# Reading the interface between a minibinder and a bacterial DNA-binding protein

The target is a DNA-binding protein from the Terrabacteria group, or possibly one domain of it. The binding site combines an acidic helix with nearby loops and strands.

Target sequence: MGAREFTRGRRVVARLAHGGDLLEEIAAVAEEHGMRTAELRAIGALQAARLAFYDQSAHEYGEFAVDAPVELIGLLGNVSLKDGAIFVHAHATLAGHDGACVAGHVAPGCVVFAGELVLQELVGEPLEREFDEVTGLALWRDL

Starting minibinder, 63 residues: MPETLYEKSLRVLREALAKGYTDEQAEAALKEAGFTKAHRRVKMNIFREARAKGIDPEKYASQ

Structure prediction before any mutation:
Amino acid sequence: MGAREFTRGRRVVARLAHGGDLLEEIAAVAEEHGMRTAELRAIGALQAARLAFYDQSAHEYGEFAVDAPVELIGLLGNVSLKDGAIFVHAHATLAGHDGACVAGHVAPGCVVFAGELVLQELVGEPLEREFDEVTGLALWRDL
Amino acid sequence: MPETLYEKSLRVLREALAKGYTDEQAEAALKEAGFTKAHRRVKMNIFREARAKGIDPEKYASQ
Repeated sequence: MGAREFTRGRRVVARLAHGGDLLEEIAAVAEEHGMRTAELRAIGALQAARLAFYDQSAHEYGEFAVDAPVELIGLLGNVSLKDGAIFVHAHATLAGHDGACVAGHVAPGCVVFAGELVLQELVGEPLEREFDEVTGLALWRDL
Repeated sequence: MPETLYEKSLRVLREALAKGYTDEQAEAALKEAGFTKAHRRVKMNIFREARAKGIDPEKYASQ
């Protein structure tokens, strides 16, 4: 219950554009290659970041900012469709100048200094997100 | 310091929202600003959502 099989498609490696938004730049790579369902990973560095935490009781994201350069230690996420458009969902671990880490849901406003992305296409019926009443999140439909 | 790509993107979308641009006008503005077809598709989704919800594009840029 709640699973669907995919086959492995193309693997795309890309450099994310300097000064671009982390989420938008990943979405643009997926758009360029017509990837509607994919897994993603990235490392690099950001000039600034915006991370979020989901309040499970209020069904709201709270955001916090890192207004300083950070190492992008790891980005894990996926590409799917939301309202027919490519949607990037990712979580990041970031490290500051002293090695202290913060982590969370990636929100708009993570400005790329340098980013190295791997997209792995999943071939099959595209994953689509829709509003889930229980969680208040846009989750994969039919899973 | 020069405007980052992110700052440029927000400026173009904010101007388009403030001026009440149609989809065609907003896409033309993005094209004139030098964004590729793939980037324009991403940014047009952000524009439409921001317009529909009456919010700043930074708030819902990837929702």

Every structure and binding outcome here is computed, and nothing has been measured.

At the start, binder helix 3 lies against the target helix spanning Glu24 to Glu32. The beginning of binder helix 1 meets the target loop around Gly19, and the binder's C-terminal tail reaches target Pro108 and Lys82. Each variant makes one replacement in the best design so far, called the reference.

## 1. V42S

Binder Val42, in helix 3, rests against target Glu24, Ala27 and Ala28. Consider V42S, which tends to worsen predicted binding.

Ser42 only grazes target Glu31, and the binder shifts, picking up contacts with target Asp83 and Pro108 but losing its backbone hydrogen bonds to target Gly19. Valine probably seats the helix on the nonpolar alanine patch in a way that small, polar serine cannot. Val42 stays.

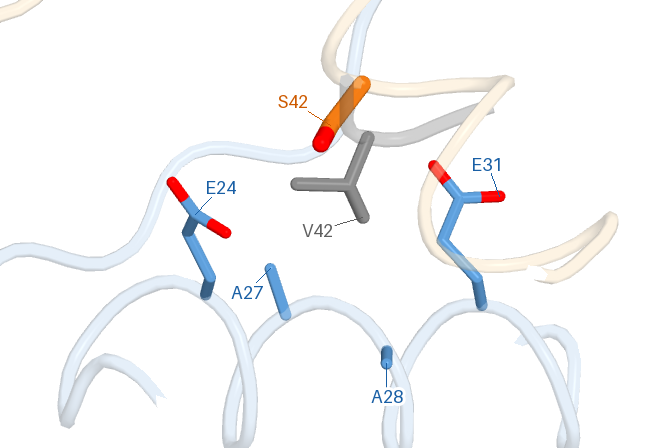
V42S beside target Glu24, Ala27, Ala28 and Glu31, with the old side chain gray, the new one orange and target residues blue. The close-ups each come from a single predicted structure, whose polar contacts are dashed; the text follows the consensus of the predictions, so the two can differ.

## 2. Y6K

Binder Tyr6, in helix 1, touches target Asp21 and Gly109 and hydrogen-bonds to the backbone of target Gly19 and Gly109. Evaluated with Y6K, the binder is predicted to bind about as strongly as the reference.

Lys6 keeps the backbone bond to Gly19 and forms salt bridges with target Asp21 and Glu24. Charge pairing seems to compensate for the lost ring. The reference keeps tyrosine.

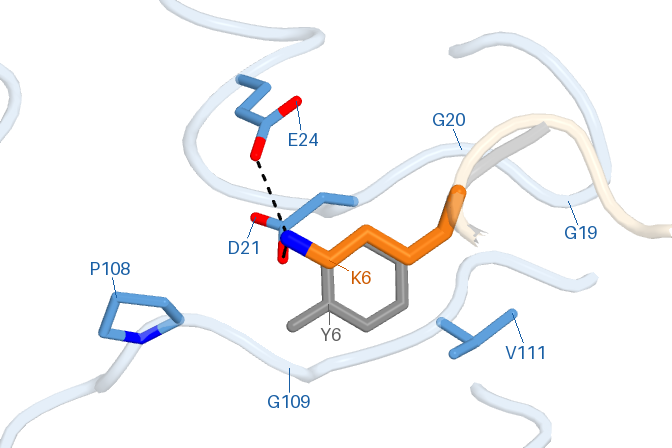
Y6K with target Gly19, Asp21, Glu24 and Gly109.

## 3. Y60R

Binder Tyr60 sits in the tail and makes no lasting contact with the target. Once Y60R is introduced, binding is expected to increase relative to the reference.

Arg60 forms a salt bridge with target Glu24 and leans on target Pro108, although binder Tyr6 loses its hydrogen bond to target Gly109. A long, positive side chain likely puts an idle position to work against the acidic surface. Y60R is carried forward.

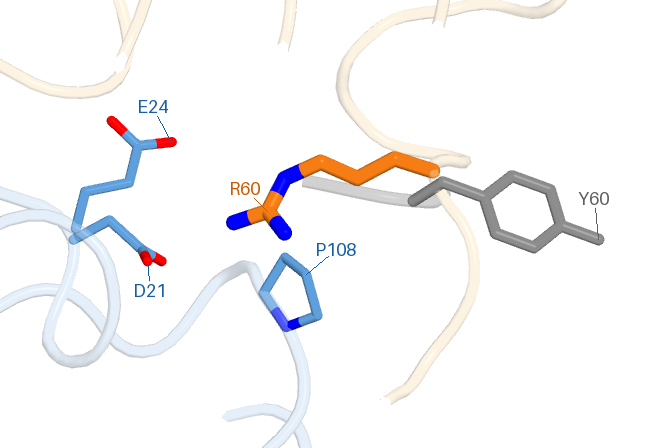
Y60R with target Asp21, Glu24 and Pro108.

## 4. S62L

Binder Ser62, also in the tail, touches target Tyr61 and hydrogen-bonds to target Glu63. If S62L is applied, binding is predicted to go up.

Leu62 settles among target Tyr61, His105, Ala107 and Pro108, and its backbone hydrogen-bonds to His105. Binder Arg60 also gains a salt bridge with target Asp21. Covering these rings and nonpolar side chains with leucine probably anchors the tail. S62L joins the reference.

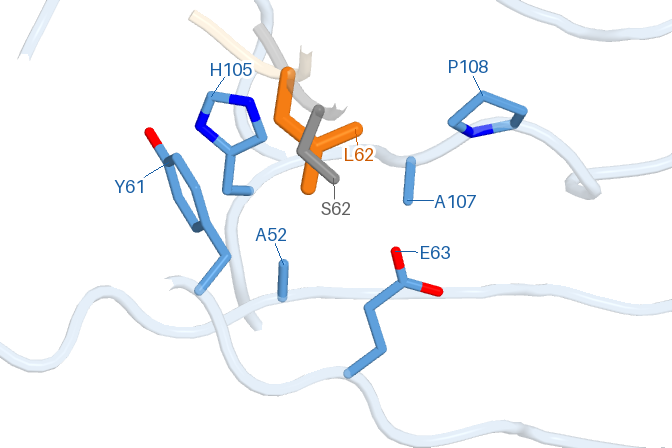
S62L with target Tyr61, Glu63, His105, Ala107 and Pro108.

## 5. Q63V

The binder's last residue, Gln63, hydrogen-bonds to target Tyr61, His89 and the Ala138 backbone, and touches target Leu137. The binder bearing Q63V is modelled to stick about as well as the reference.

Val63 lies against target Lys82, Phe87, His89, Arg129 and Ala138, with a backbone hydrogen bond to Tyr61. Binder Leu62, however, loses its bond to target His105 and its contact with target Pro108. The new packing appears to offset these losses and no more. Gln63 remains.

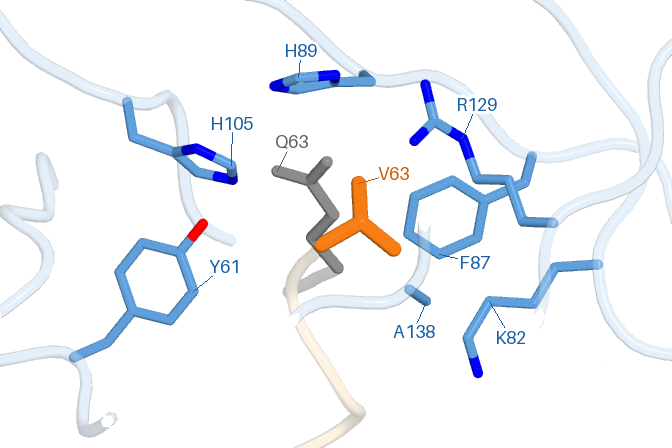
Q63V with target Tyr61, Lys82, Phe87, His89, Arg129 and Ala138.

## 6. N45H

Binder Asn45, in helix 3, touches target Ala85. Predicted affinity after N45H stands roughly level with that of the reference.

His45 meets the same alanine, and binder Leu62 adds a contact with target Glu63. An alanine methyl group presumably offers the larger ring little extra to engage. The replacement is not kept.

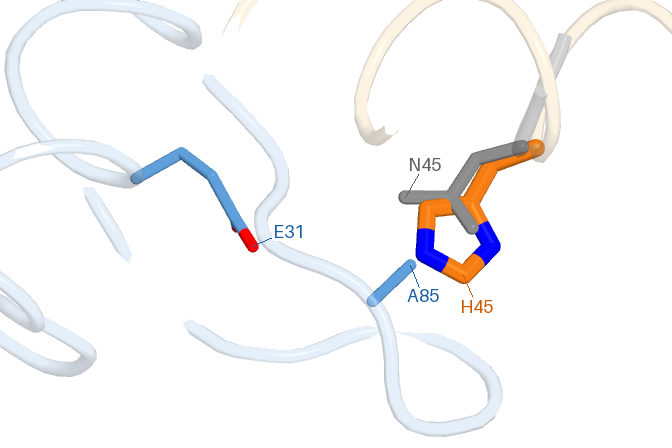
N45H with target Glu31 and Ala85.

## 7. K43F

Binder Lys43, in helix 3, forms a salt bridge with target Glu24. Consider K43F, which tends to improve computed binding.

Phe43 lies against Glu24, binder Arg60 now packs against that glutamate too, and binder Tyr6 reaches target Gly20. Binder Gln63 loses its bond to target Ala138. With Arg60 already supplying a counter-charge, covering the glutamate's nonpolar stem may be worth more than another salt bridge. K43F is carried forward.

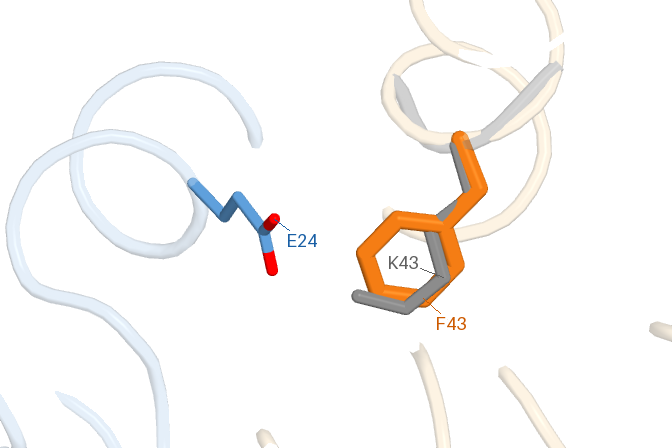
K43F with target Glu24.

## 8. N45V

Binder Asn45 still rests on target Ala85. Evaluated with N45V, the binder is expected to bind about as strongly as the reference.

Val45 keeps that contact, and binder Gln63 regains its bond to the target Ala138 backbone. Since asparagine, histidine and valine perform similarly, polarity seems to matter little here. The reference is unchanged.

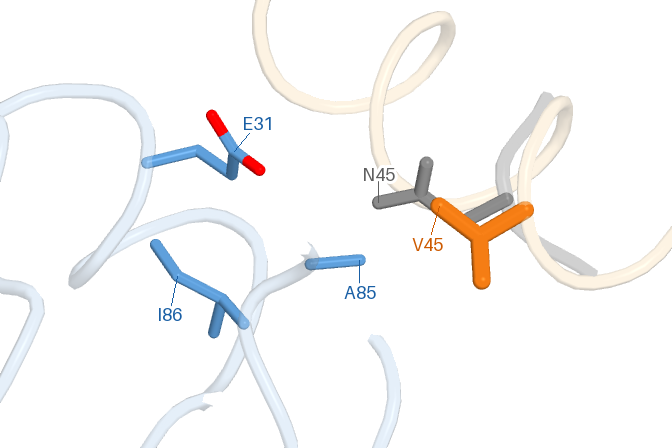
N45V with target Glu31, Ala85 and Ile86.

## 9. R60K

Binder Arg60 forms salt bridges with target Asp21 and Glu24 and touches target Pro108. Once R60K is introduced, binding is expected to decrease relative to the reference.

Lys60 holds on to Glu24 and Pro108 but not Asp21, and binder Leu62 comes away from target His105. Positive charge alone is apparently insufficient: arginine's broad guanidinium group can span neighbouring carboxylates more readily than lysine's amine. Arg60 stays.

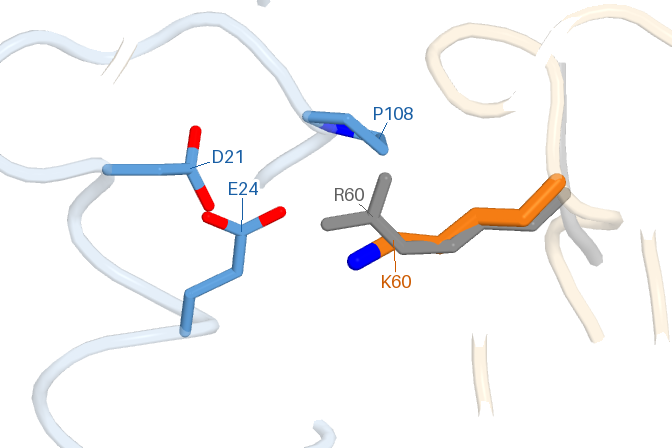
R60K with target Asp21, Glu24 and Pro108.

## 10. R60F

Here phenylalanine replaces the same tail arginine, the partner of target Asp21, Glu24 and Pro108. If R60F is applied, modelled binding goes down.

Like the original tyrosine, Phe60 finds no stable partner, and binder Leu62 again loses target His105. An uncharged ring cannot form salt bridges, and their loss probably loosens the adjoining tail. Arginine is retained.

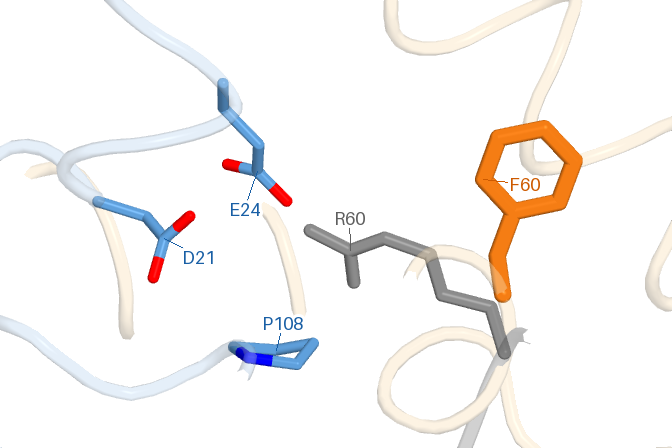
R60F with target Asp21, Glu24 and Pro108.

## 11. T4N

Binder Thr4, in the loop before helix 1, touches target Gly19. The binder bearing T4N is predicted to stick about as well as the reference.

Asn4 meets the same glycine, while binder Leu5 stops packing against it but keeps its backbone hydrogen bond. Either small polar residue seems adequate, and Thr4 remains.

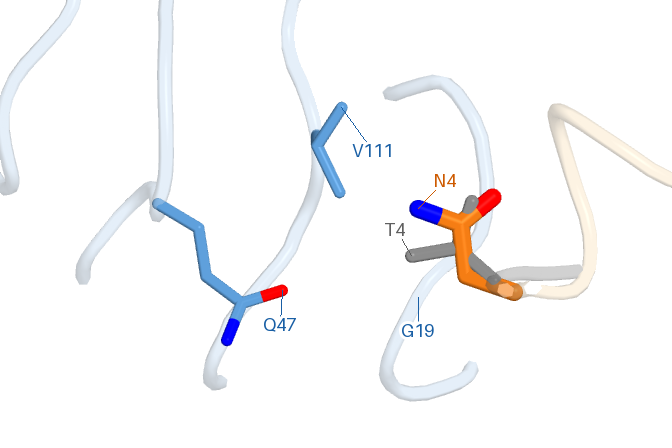
T4N with target Gly19, Gln47 and Val111.

## 12. Y6K

In the current reference, binder Tyr6 lies against target Gly20, Asp21, Glu24 and Gly109, with its backbone bonded to target Gly19. Predicted affinity after Y6K stands far below that of the reference.

The variant cannot be placed reliably on the target, so there are no contacts to explain the drop. The same replacement is neutral in variant 2, before Y60R, S62L and K43F. Perhaps Arg60 now claims the carboxylates that compensated lysine there, but no variant isolates that effect. Tyr6 stays.

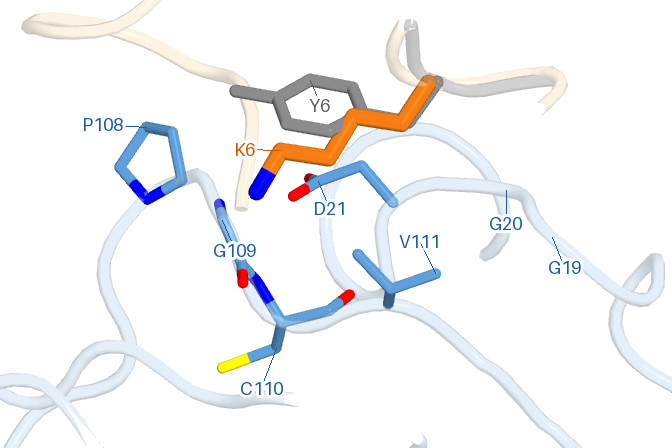
Y6K laid onto the reference pose, with target Gly19, Gly20, Asp21 and Gly109.

## 13. Y6N

Asparagine now replaces binder Tyr6, which covers target Gly20, Asp21, Glu24 and Gly109. Consider this Y6N variant, whose predicted binding is much worse than that of the reference.

Asn6 keeps the backbone bond to target Gly19 but packs only against Gly20. Binder Leu5 also loses its hydrogen bond and packing with Gly19. The short amide likely leaves the ring's space unfilled and unsettles the start of helix 1. The replacement is dropped.

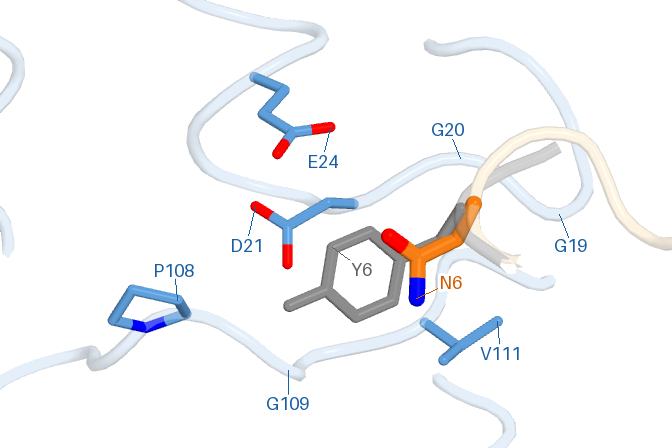
Y6N with target Gly19, Gly20, Asp21, Glu24 and Gly109.

## 14. L62Q

Binder Leu62 sits among target Tyr61, His105, Ala107 and Pro108. Evaluated with L62Q, the binder is computed to bind more weakly than the reference.

Gln62 still touches Tyr61 and Pro108 and hydrogen-bonds to target Glu63 and His105, but no longer packs against His105 or Ala107. Together with the original serine, this suggests that polar bonds here do not repay lost hydrophobic contact. Leu62 is kept.

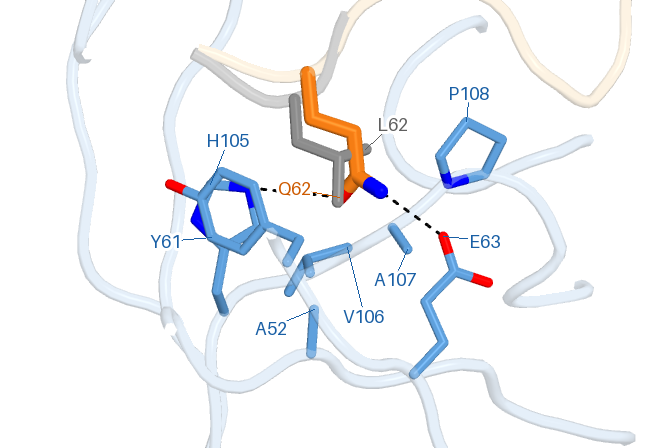
L62Q with target Tyr61, Glu63, His105, Ala107 and Pro108.

## 15. A38S

Binder Ala38, in helix 3, rests on target Ala28 and Glu32. Once A38S is introduced, binding is expected to stay about level with the reference.

Ser38 has the same partners, and no other contact changes. Serine is probably small enough to fit, with no evident benefit from its hydroxyl. Ala38 remains.

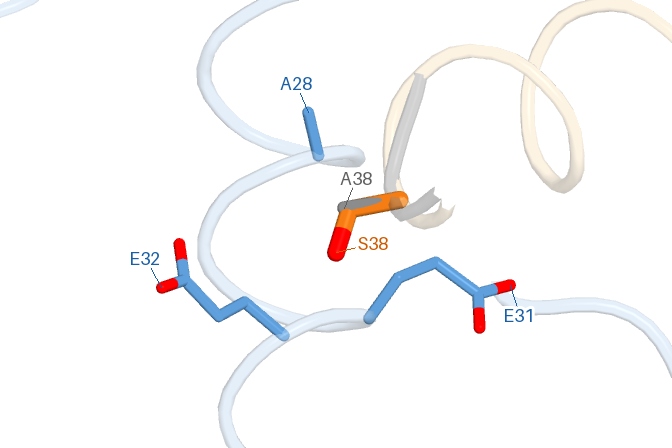
A38S with target Ala28, Glu31 and Glu32.

## 16. Y6H

Histidine takes the place of binder Tyr6, the neighbour of target Gly20, Asp21, Glu24 and Gly109. If Y6H is applied, binding is predicted to fall sharply.

His6 retains Gly20, Asp21 and the backbone bond to target Gly19, but misses Glu24 and Gly109. In the tail, binder Leu62 loses its bond to target His105. The smaller, more polar ring apparently cannot cover the surface that tyrosine does. Tyr6 is retained.

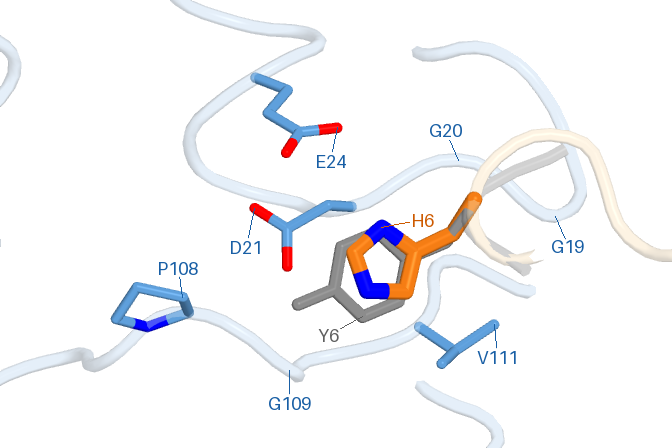
Y6H with target Gly19, Gly20, Asp21, Glu24 and Gly109.

## The resulting design

The best design carries Y60R, S62L and K43F. It is predicted to bind far better than the starting minibinder, and its interface is modelled with confidence.

Final sequence: MPETLYEKSLRVLREALAKGYTDEQAEAALKEAGFTKAHRRVFMNIFREARAKGIDPEKRALQ

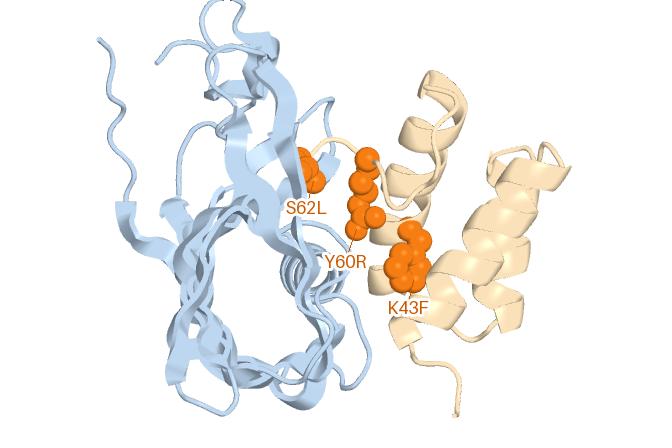
The whole final complex, with the target pale blue, the binder pale orange and the side chains changed by K43F, Y60R and S62L as orange spheres.

## What this target wants from a binder

The predictions favor surrounding target Asp21 and Glu24 with both charge and packing. On the binder, that means arginine at 60 to bridge the carboxylates, phenylalanine at 43 against Glu24, and tyrosine at 6 reaching across to target Gly109, while the backbone at 5 and 6 bonds to target Gly19. They also favor nonpolar anchors: binder Val42 on target Ala27 and Ala28, and binder Leu62 among target Tyr61, His105, Ala107 and Pro108.

Binder positions 4, 38, 45 and 63 tolerate the replacements tried, without predicted gain. The models argue against serine at 42, polar residues at 62, lysine or aromatic rings at 60, and lysine, asparagine or histidine at 6 in the final design. As Y6K shows, a replacement that looks harmless in one background needs checking again once the surrounding interface changes.